# Reading a binder interface on a CobE/GbiG C-terminal domain

What is the target? It is a CobE/GbiG C-terminal domain-containing protein from Pseudomonas, a family associated with cobalamin (vitamin B12) biosynthesis. The binder is a 74-residue minibinder.

Target sequence: MPLPIPSLLIAGIGCRRGCSAEHLRALLERTLGEHGRSLAELDALASIDGKRDEPGLRQLATLLERPVHFLAPAVLHDYEPRLLSPSAVALRETGCSSVAEAAALALAERLGGGRADLLGAKRSDDRASIALARLLTERELP

Starting binder sequence: MSEEEIEELKEELLELIEEMLEILEERGDKISPRFFRYILFEMNLARSLVENNDDELENEIHAFKELIEIVKKR

Co-folded model of the target and the binder:
């Protein structure tokens, strides 16, 4: 039985150059839906700082009226052991095996000052990947 | 990055934190409880980065400026 989510829900996003905001929104809604969540429950977006100037990602954040964080590769690298769907292609292109999963975890943990978990492996298509992370409550900690 | 540059970034982020506090004092009762909680998380992160001379200061400044704009629109 899923527990209420009292805290942070973060979407981590990796995308190819030129990926449109409409594509990202559709993928985000599908990813949220797979986990029984809606856009209203999403608190923020996260990606790697090399994507800061991607128009589609910026436009998505504006459309959703949610903040977006861009994190340095070094911050994301610390999350390599925790990734569910690492990719050699992503590693070669970004220095991180999964920007989506690492950014979601990193932002959730940095904002919350505690432990976060992925809701599941990232959802990917030919243009983008999206992963969801949530901050754990004290009941959920080991 | 030089010590002077780090100190300039810390000062800028502290000013943004103060600006957010002023906005919350003026309009905090018009912000949903969920979004208010997010703002508090963000302010805690920002202060932590200042206190620890974190390499992410510049990235946080960008994110914090955007958060202020979102709060002003709501």

Where does the binder sit? Its second and third helices lie against a surface built from several separate stretches of the target. Target residues L8, L111, G112 and L135 offer a largely nonpolar patch. Around it are charged residues, including E41, D43, R58, E65, R66 and R110, while P67, H69, F70 and A72 line another stretch. The starting binder meets this surface with both nonpolar and charged side chains.

How is each replacement judged? The structures are models, and every change in binding is a computed prediction, not a laboratory measurement. Each variant is compared with the current lead, the best design so far.

## R37Q, F41T, N59K and E66Y

In the starting binder, R37 packs on target P6, and F41 on L8, L111, G112 and L135. N59 hydrogen-bonds to R52 and to the F70 backbone, while E66 forms a salt bridge with R58. Does the variant carrying R37Q, F41T, N59K and E66Y bind the target more tightly than the current lead?

No; predicted binding is far weaker, and the starting design remains the lead. The model finds no reliable placement for the new side chains. Losing F41's bulk and E66's charge may contribute, but the four replacements cannot be separated.

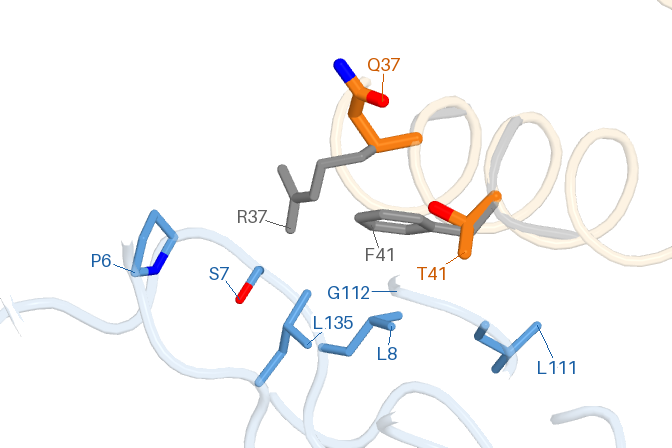
Binder replacements F41T and R37Q laid onto the earlier pose, with the old side chains gray, the new ones orange and target residues P6, S7, L8, L111, G112 and L135 blue. Only one of the repeated predictions is pictured each time, with dashes for its possible hydrogen bonds; the description keeps to bonds found in a majority of the models.

## E66R

Binder E66 forms a salt bridge with target R58. Rank E66R against the current lead: which is predicted to bind more strongly?

The current lead does, by a large margin, and it is kept. R66 has no dependable modelled position. The likely problem is charge: arginine replaces an attractive partner for R58 with a repulsive one.

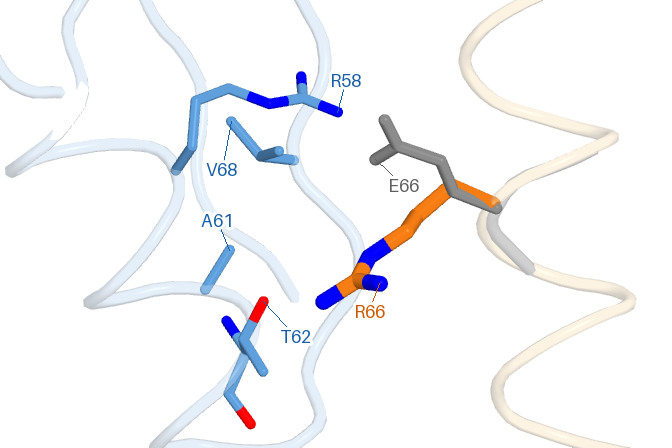
Binder replacement E66R laid onto the earlier pose, near target residues R58, A61, T62 and V68.

## E56M

Binder E56 hydrogen-bonds to the backbone of target A72 and packs on V75. So if E56M is introduced, does predicted binding go down?

Yes, it drops, though less severely than with E66R, and the lead is unchanged. M56 packs on L71, A72 and V75, but cannot replace the side-chain hydrogen bond. Y38 also loses its hydrogen bond to H69. Extra nonpolar contact probably does not repay the lost polar ones.

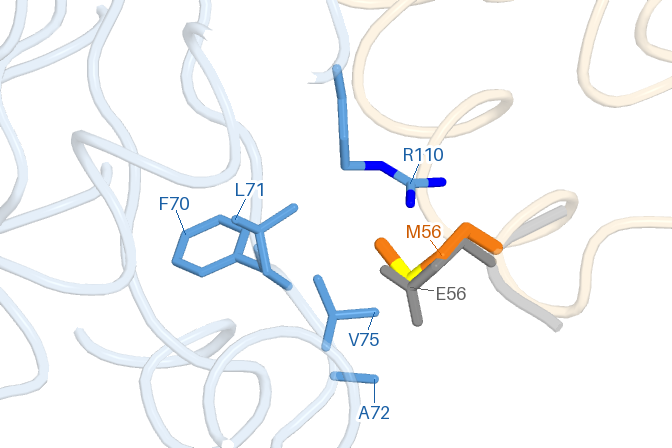
Binder replacement E56M beside target residues F70, L71, A72, V75 and R110.

## R37N

Binder R37 packs on target P6. True or false: R37N would cost the binder some of its predicted binding?

False; it is predicted to gain binding, and the N37 variant becomes the current lead. The shorter, neutral N37 makes only slight contact with L3 and P6. These contacts do not explain the improvement.

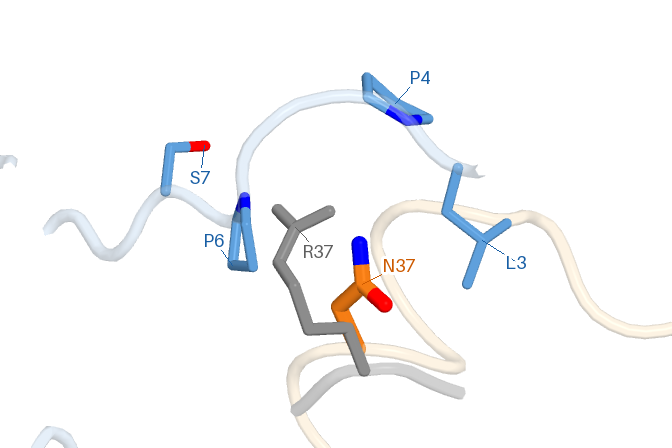
Binder replacement R37N beside target residues L3, P4, P6 and S7.

## Y38M

Binder Y38 packs on target L8, D43, A44, P67 and L111, and hydrogen-bonds to H69. How would Y38M affect the predicted bound state?

It is strongly destabilised, so the lead with Y38 stays. M38 keeps only the packing on D43 and P67. Elsewhere, R74 gains a salt bridge with E65, while R34 loses a hydrogen bond to S7. The lost tyrosine contacts may matter, but they need not account for the whole drop.

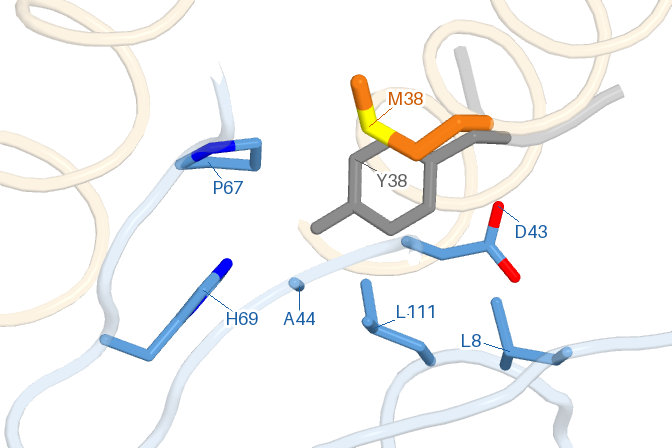
Binder replacement Y38M beside target residues L8, D43, A44, P67, H69 and L111.

## R34Y, E66K, L67K and R74Q

Binder R34 packs on target E41, hydrogen-bonds to S7 and the E41 backbone, and forms a salt bridge with D43. E66 pairs with R58, L67 lightly touches P67, and R74 hydrogen-bonds to the E65 backbone while sitting near like-charged R66. Does the variant with R34Y, E66K, L67K and R74Q bind more tightly than the current lead?

No; predicted binding is much weaker, and the lead is retained. None of the four new side chains has a trustworthy placement. Removing R34's charge and reversing E66's may both hurt, but the combination assigns no individual blame.

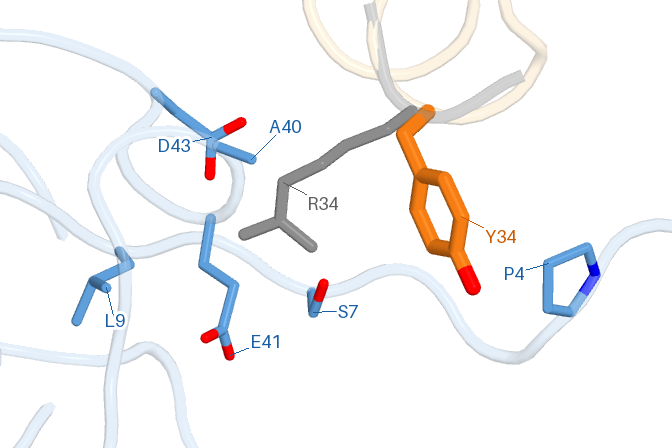
Binder replacement R34Y laid onto the earlier pose, near target residues P4, S7, L9, A40, E41 and D43.

## F41V

Binder F41 packs on target P6, L8, L111, G112 and L135. Rank F41V against the current lead: which is predicted to bind more strongly?

The current lead is far stronger and carries on unchanged. V41 reaches only I5 and L111, and neighbouring E42 loses its packing on L111. Valine is smaller than phenylalanine and probably fills this nonpolar patch less well.

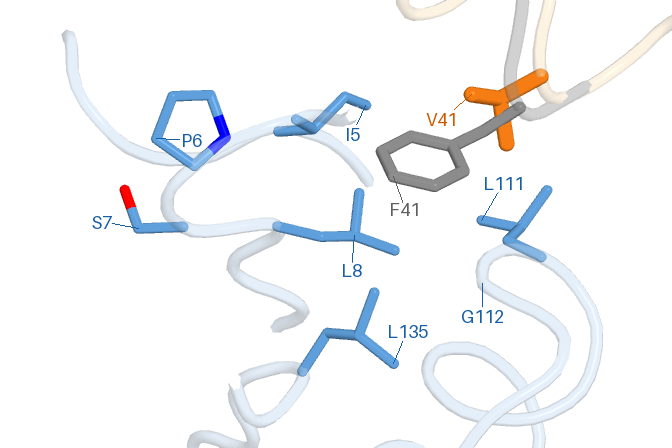
Binder replacement F41V beside target residues I5, P6, S7, L8, L111, G112 and L135.

## E66Q

Binder E66 forms a salt bridge with target R58. So if E66Q removes that charge, does predicted binding go down?

No, it goes up, and Q66 joins N37 in the current lead. Q66 packs on P67 and hydrogen-bonds to the V68 backbone, while R74 gains a salt bridge with E65. The new contacts plausibly compensate for the lost pairing with R58: glutamine is neutral but still polar.

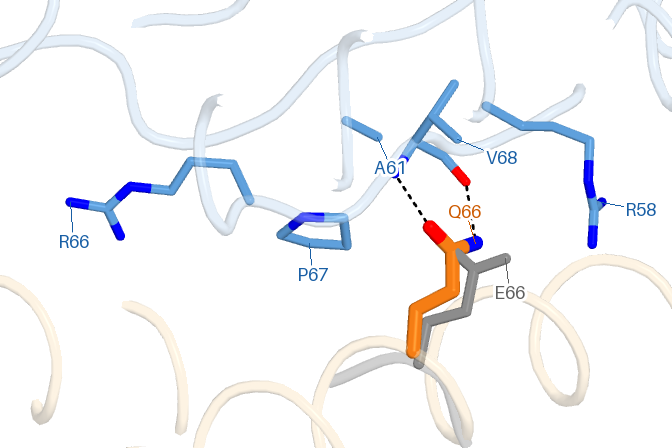
Binder replacement E66Q beside target residues R58, A61, R66, P67 and V68.

## F35L, A63E, Q66Y and R74F

Binder F35 has no steady target contact, and A63 packs on target H69. Q66 packs on P67 and hydrogen-bonds to the V68 backbone. R74 bonds to the E65 backbone and pairs with E65's charge, though it lies near R66. True or false: F35L, A63E, Q66Y and R74F together would cost predicted binding?

True, a great deal is lost, and the lead stands. The model does not place the new side chains with confidence. R74F removes a charge that pairs with E65, a possible contributor, but no single replacement can be held responsible.

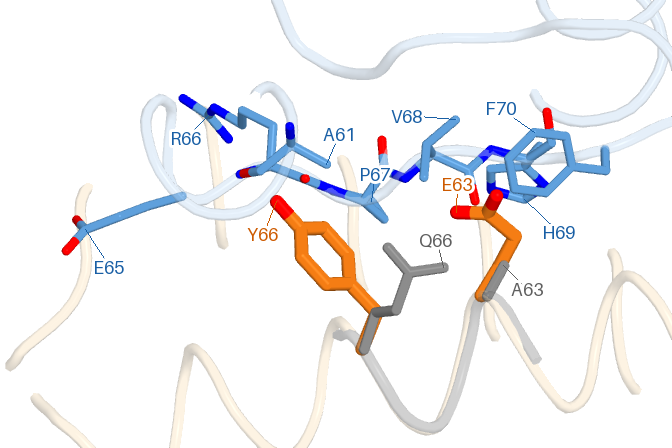
Binder replacements Q66Y and A63E laid onto the earlier pose, near target residues A61, E65, R66, P67, V68, H69 and F70.

## I70E

Binder I70 packs on target E65, R66 and P67. How would I70E affect the predicted bound state?

It is heavily destabilised, and the lead keeps I70. E70 still packs on E65, but now places like charge beside it, a likely source of repulsion. Q66 loses its packing on P67 and R74 its salt bridge with E65; a new contact between H62 and R52 does not rescue the variant.

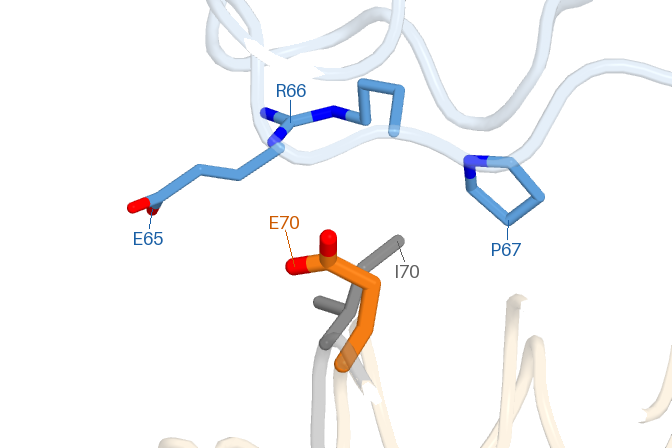
Binder replacement I70E beside target residues E65, R66 and P67.

## E60K

Binder E60 makes only slight contact with target H69. Does the E60K variant bind more tightly than the current lead?

No; binding is predicted to be far weaker, and E60 remains in the lead. K60 has no settled position in the model. Reversing the charge here may be unfavourable, but the sparse contact with H69 does not explain so large a loss.

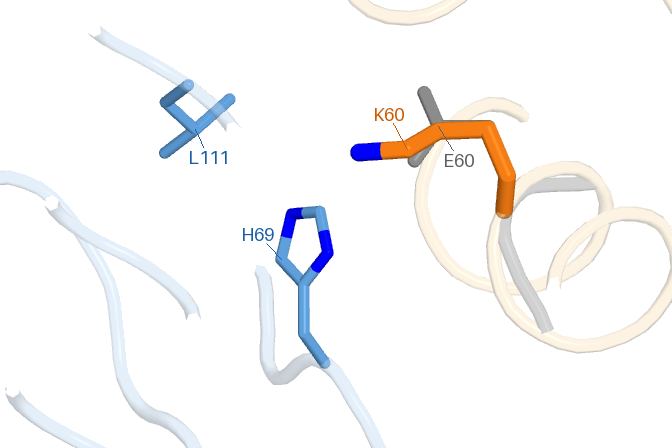
Binder replacement E60K laid onto the earlier pose, near target residues H69 and L111.

## R34Q

Binder R34 packs on target E41, hydrogen-bonds to its backbone and forms a salt bridge with D43. Rank R34Q against the current lead: which is predicted to bind more strongly?

The current lead does, by a wide margin, and it is not replaced. Q34 cannot be placed reliably. Glutamine is polar but uncharged, so losing the salt bridge with D43 is a likely part of the cost.

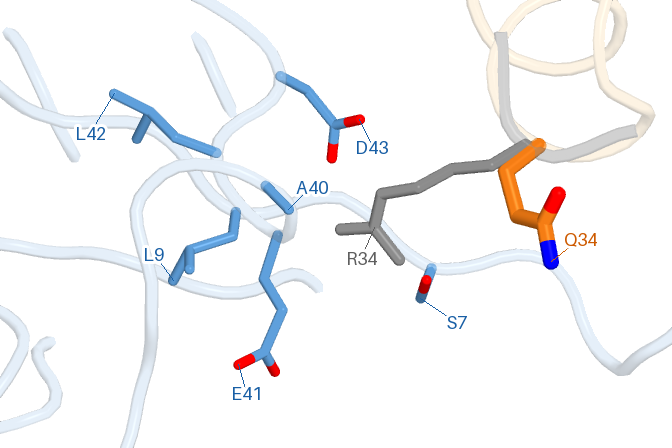
Binder replacement R34Q laid onto the earlier pose, near target residues S7, L9, A40, E41, L42 and D43.

## F35M, Y38L, F41R and E56Q

Binder F35 lacks a steady target contact. Y38 packs on target L8, D43, A44, P67 and L111 and hydrogen-bonds to H69; F41 packs on L8, L111, G112 and L135. E56 packs on V75 and bonds to the A72 backbone. If F35M, Y38L, F41R and E56Q are introduced together, does predicted binding go down?

No, it holds about steady, and the existing lead is kept. M35 packs on R66, and L38 on D43 and P67. R41 packs on L8 and L111 and bonds to the G112 backbone. Q56 bonds to the F70 and A72 backbones and packs on L71 and V75. R34 gains packing on D43, but R74 loses its bond to the E65 backbone. Gains and losses may offset one another; their separate effects are unknown.

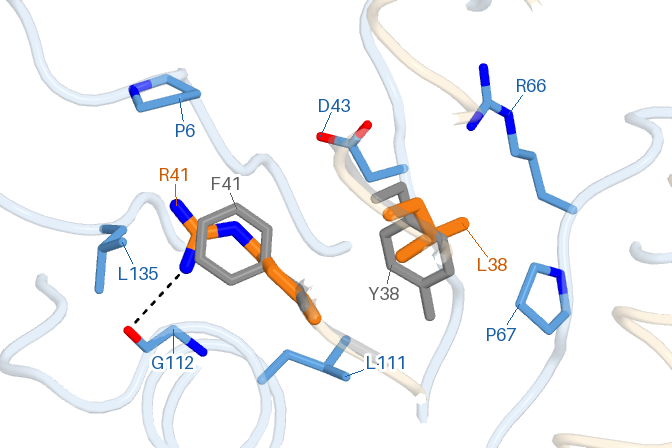
Binder replacements F41R and Y38L beside target residues P6, D43, R66, P67, L111, G112 and L135.

## L49F

Binder L49 makes marginal contact with target R110. True or false: L49F would cost predicted binding?

True, the loss is large, and L49 stays in the lead. The model gives F49 no dependable placement. Phenylalanine's greater bulk may be hard to accommodate, though the contacts cannot confirm this.

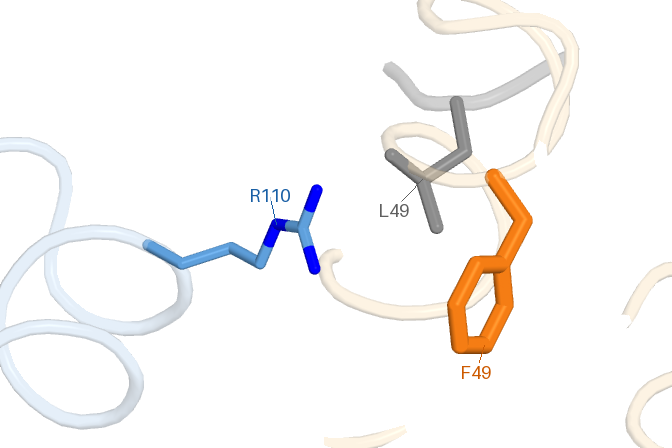
Binder replacement L49F beside target residue R110.

## Y38S

Binder Y38 packs on target L8, D43, A44, P67 and L111, and hydrogen-bonds to H69. How would Y38S affect the predicted bound state?

It is greatly destabilised, so Y38 remains in the lead. S38 only grazes D43. F35 gains packing on R66, and N37 gains packing on P4 and a bond to the I5 backbone. Against that, E56 and R74 lose their bonds to the A72 and E65 backbones, and I70 loses P67. Serine is probably too small to replace tyrosine's broad contact.

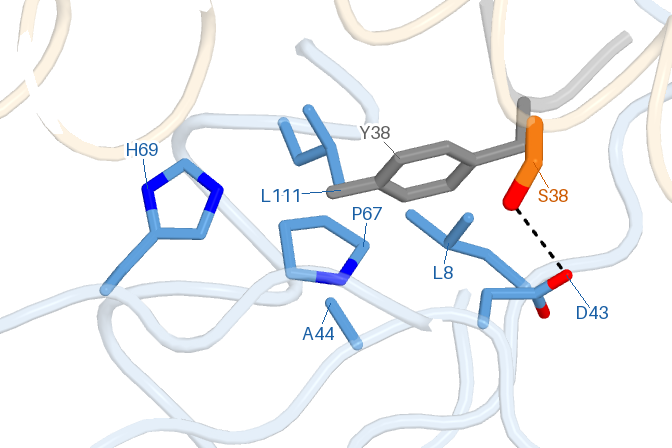
Binder replacement Y38S beside target residues L8, D43, A44, P67, H69 and L111.

## Y38K, F41V, E60T and Q66V

Y38 and F41 still cover the nonpolar patch around target L8 and L111, with Y38 also bonding to H69. E60 lightly touches H69, while Q66 packs on P67 and bonds to the V68 backbone. Does the variant with Y38K, F41V, E60T and Q66V bind more tightly than the current lead?

No; it is predicted to bind far more weakly, and the lead is unchanged. No replacement has a reliable modelled position. Smaller V41 and nonpolar V66 may each give up useful contacts, but the combined result cannot divide the blame.

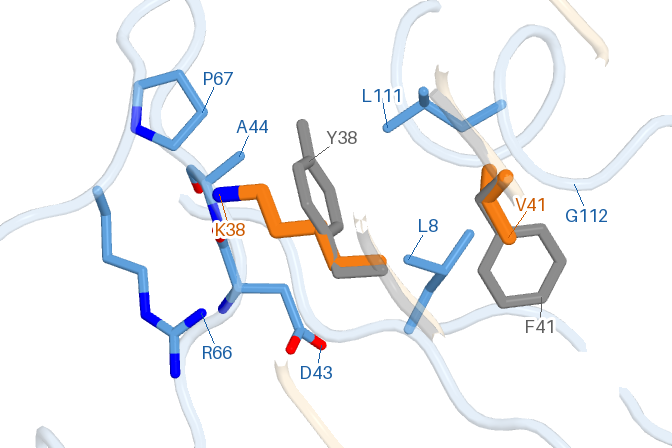
Binder replacements Y38K and F41V laid onto the earlier pose, near target residues L8, D43, A44, R66, P67, L111 and G112.

## R34H

Binder R34 packs on target E41, bonds to its backbone and forms a salt bridge with D43. Rank R34H against the current lead: which is predicted to bind more strongly?

The current lead is much stronger and keeps R34. H34 hydrogen-bonds to D43 but loses the contacts with E41. N59 gains a bond to D49, while R74 loses both its interactions with E65. Histidine is shorter than arginine and less consistently charged, so it is probably a poor substitute.

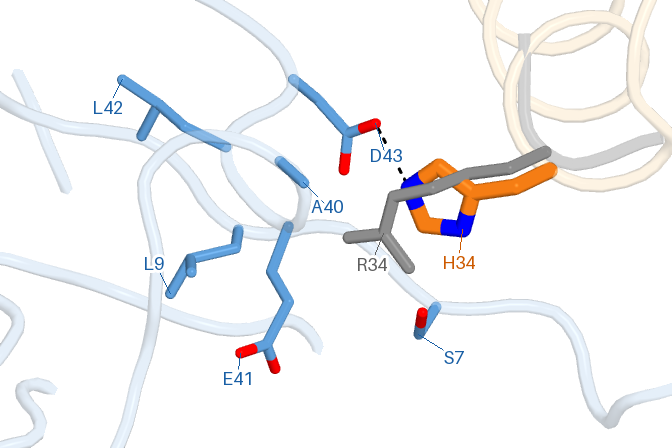
Binder replacement R34H beside target residues S7, L9, A40, E41, L42 and D43.

## Y38L, D55I, E56Q and H62D

Binder Y38 has its broad packing and bond to target H69, and D55 has no steady contact. E56 packs on V75 and bonds to the A72 backbone, while H62 packs on F70. If Y38L, D55I, E56Q and H62D are introduced together, does predicted binding go down?

No, it goes up, and all four replacements enter the current lead. L38 packs on D43 and P67, and I55 on V75. Q56 bonds to the F70 and A72 backbones and packs on L71 and V75. D62 forms a salt bridge with R58, a suitable pairing of opposite charges. F35 also packs on R66, N37 bonds to the S7 backbone and N59 to D49, while I70 loses P67 and R74 its bond to the E65 backbone. The gain belongs to the set, not to any one replacement.

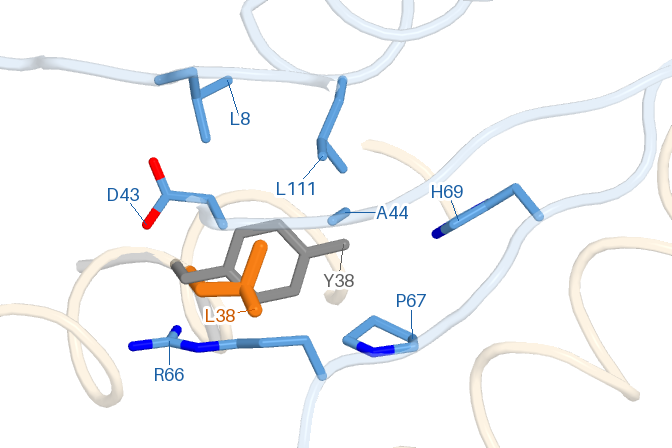
Binder replacement Y38L beside target residues L8, D43, A44, R66, P67, H69 and L111.

## R74Y

Binder R74 forms a salt bridge with target E65. True or false: R74Y would cost predicted binding?

False; binding is predicted to be about the same, and the lead keeps R74. Y74 has no steady target contact. E60 loses a hydrogen bond to H69, while L21 gains packing on M1. The salt bridge with E65 therefore appears dispensable in this setting.

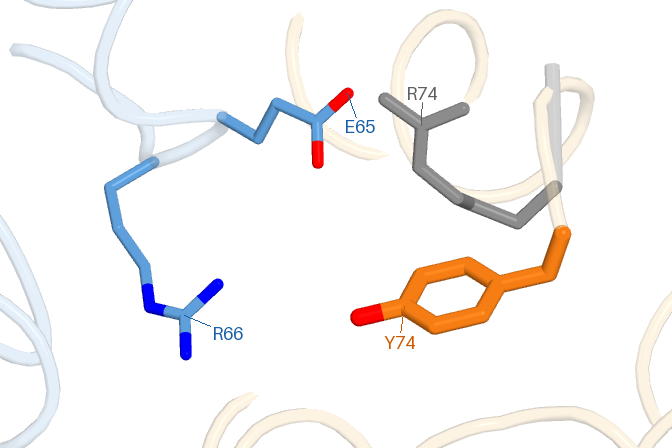
Binder replacement R74Y beside target residues E65 and R66.

## Which design leads at the end?

The best design is the one combining R37N, E66Q, Y38L, D55I, E56Q and H62D. It is predicted to bind far better than the starting binder.

Final binder sequence: MSEEEIEELKEELLELIEEMLEILEERGDKISPRFFNLILFEMNLARSLVENNDIQLENEIDAFKQLIEIVKKR

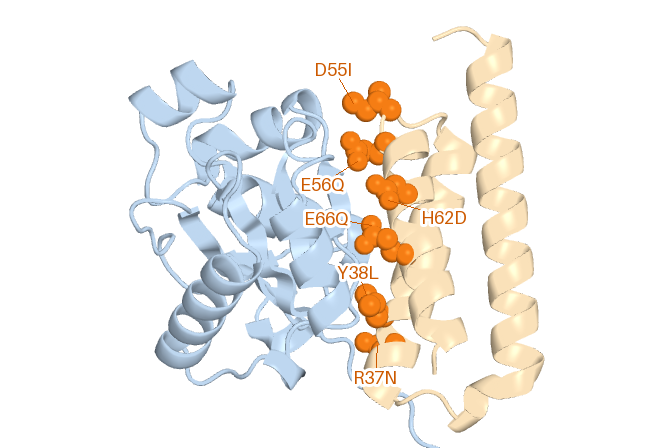
The whole final complex, with the target pale blue, the binder pale orange and the side chains that differ from the start shown as orange spheres.

## What does this target want from a binder?

Which positions carry the interface? The predictions most clearly favour keeping R34, whose positive charge and length suit target E41 and D43. Glutamine and histidine each fail there alone. At position 41, they favour a large side chain against L8 and L111: valine alone is much worse than phenylalanine. Arginine is tolerated there only within a mixed set, so its own effect is unknown. I70 should stay nonpolar, since glutamate brings like charge to E65.

Where does polarity help? Position 66 favours neutral, polar glutamine near P67 and V68; arginine is strongly disfavoured close to R58. At position 56, methionine is worse than glutamate, while glutamine appears in one neutral and one improved combination, which makes it promising but not proven. D62 offers a sensible charge partner for R58, with the same caution.

What calls for restraint? At position 38, methionine and serine fail alone, yet leucine is accepted in two combinations, even though it touches the same D43 and P67 as methionine. Leucine is therefore best treated as dependent on its companions. The predictions also advise against E60K and L49F, even though the original side chains there touch little. Asparagine is favoured at position 37 for reasons the contacts leave open, and position 74 can exchange arginine for tyrosine with little predicted change. A side chain's contact count, then, is an incomplete guide to its importance.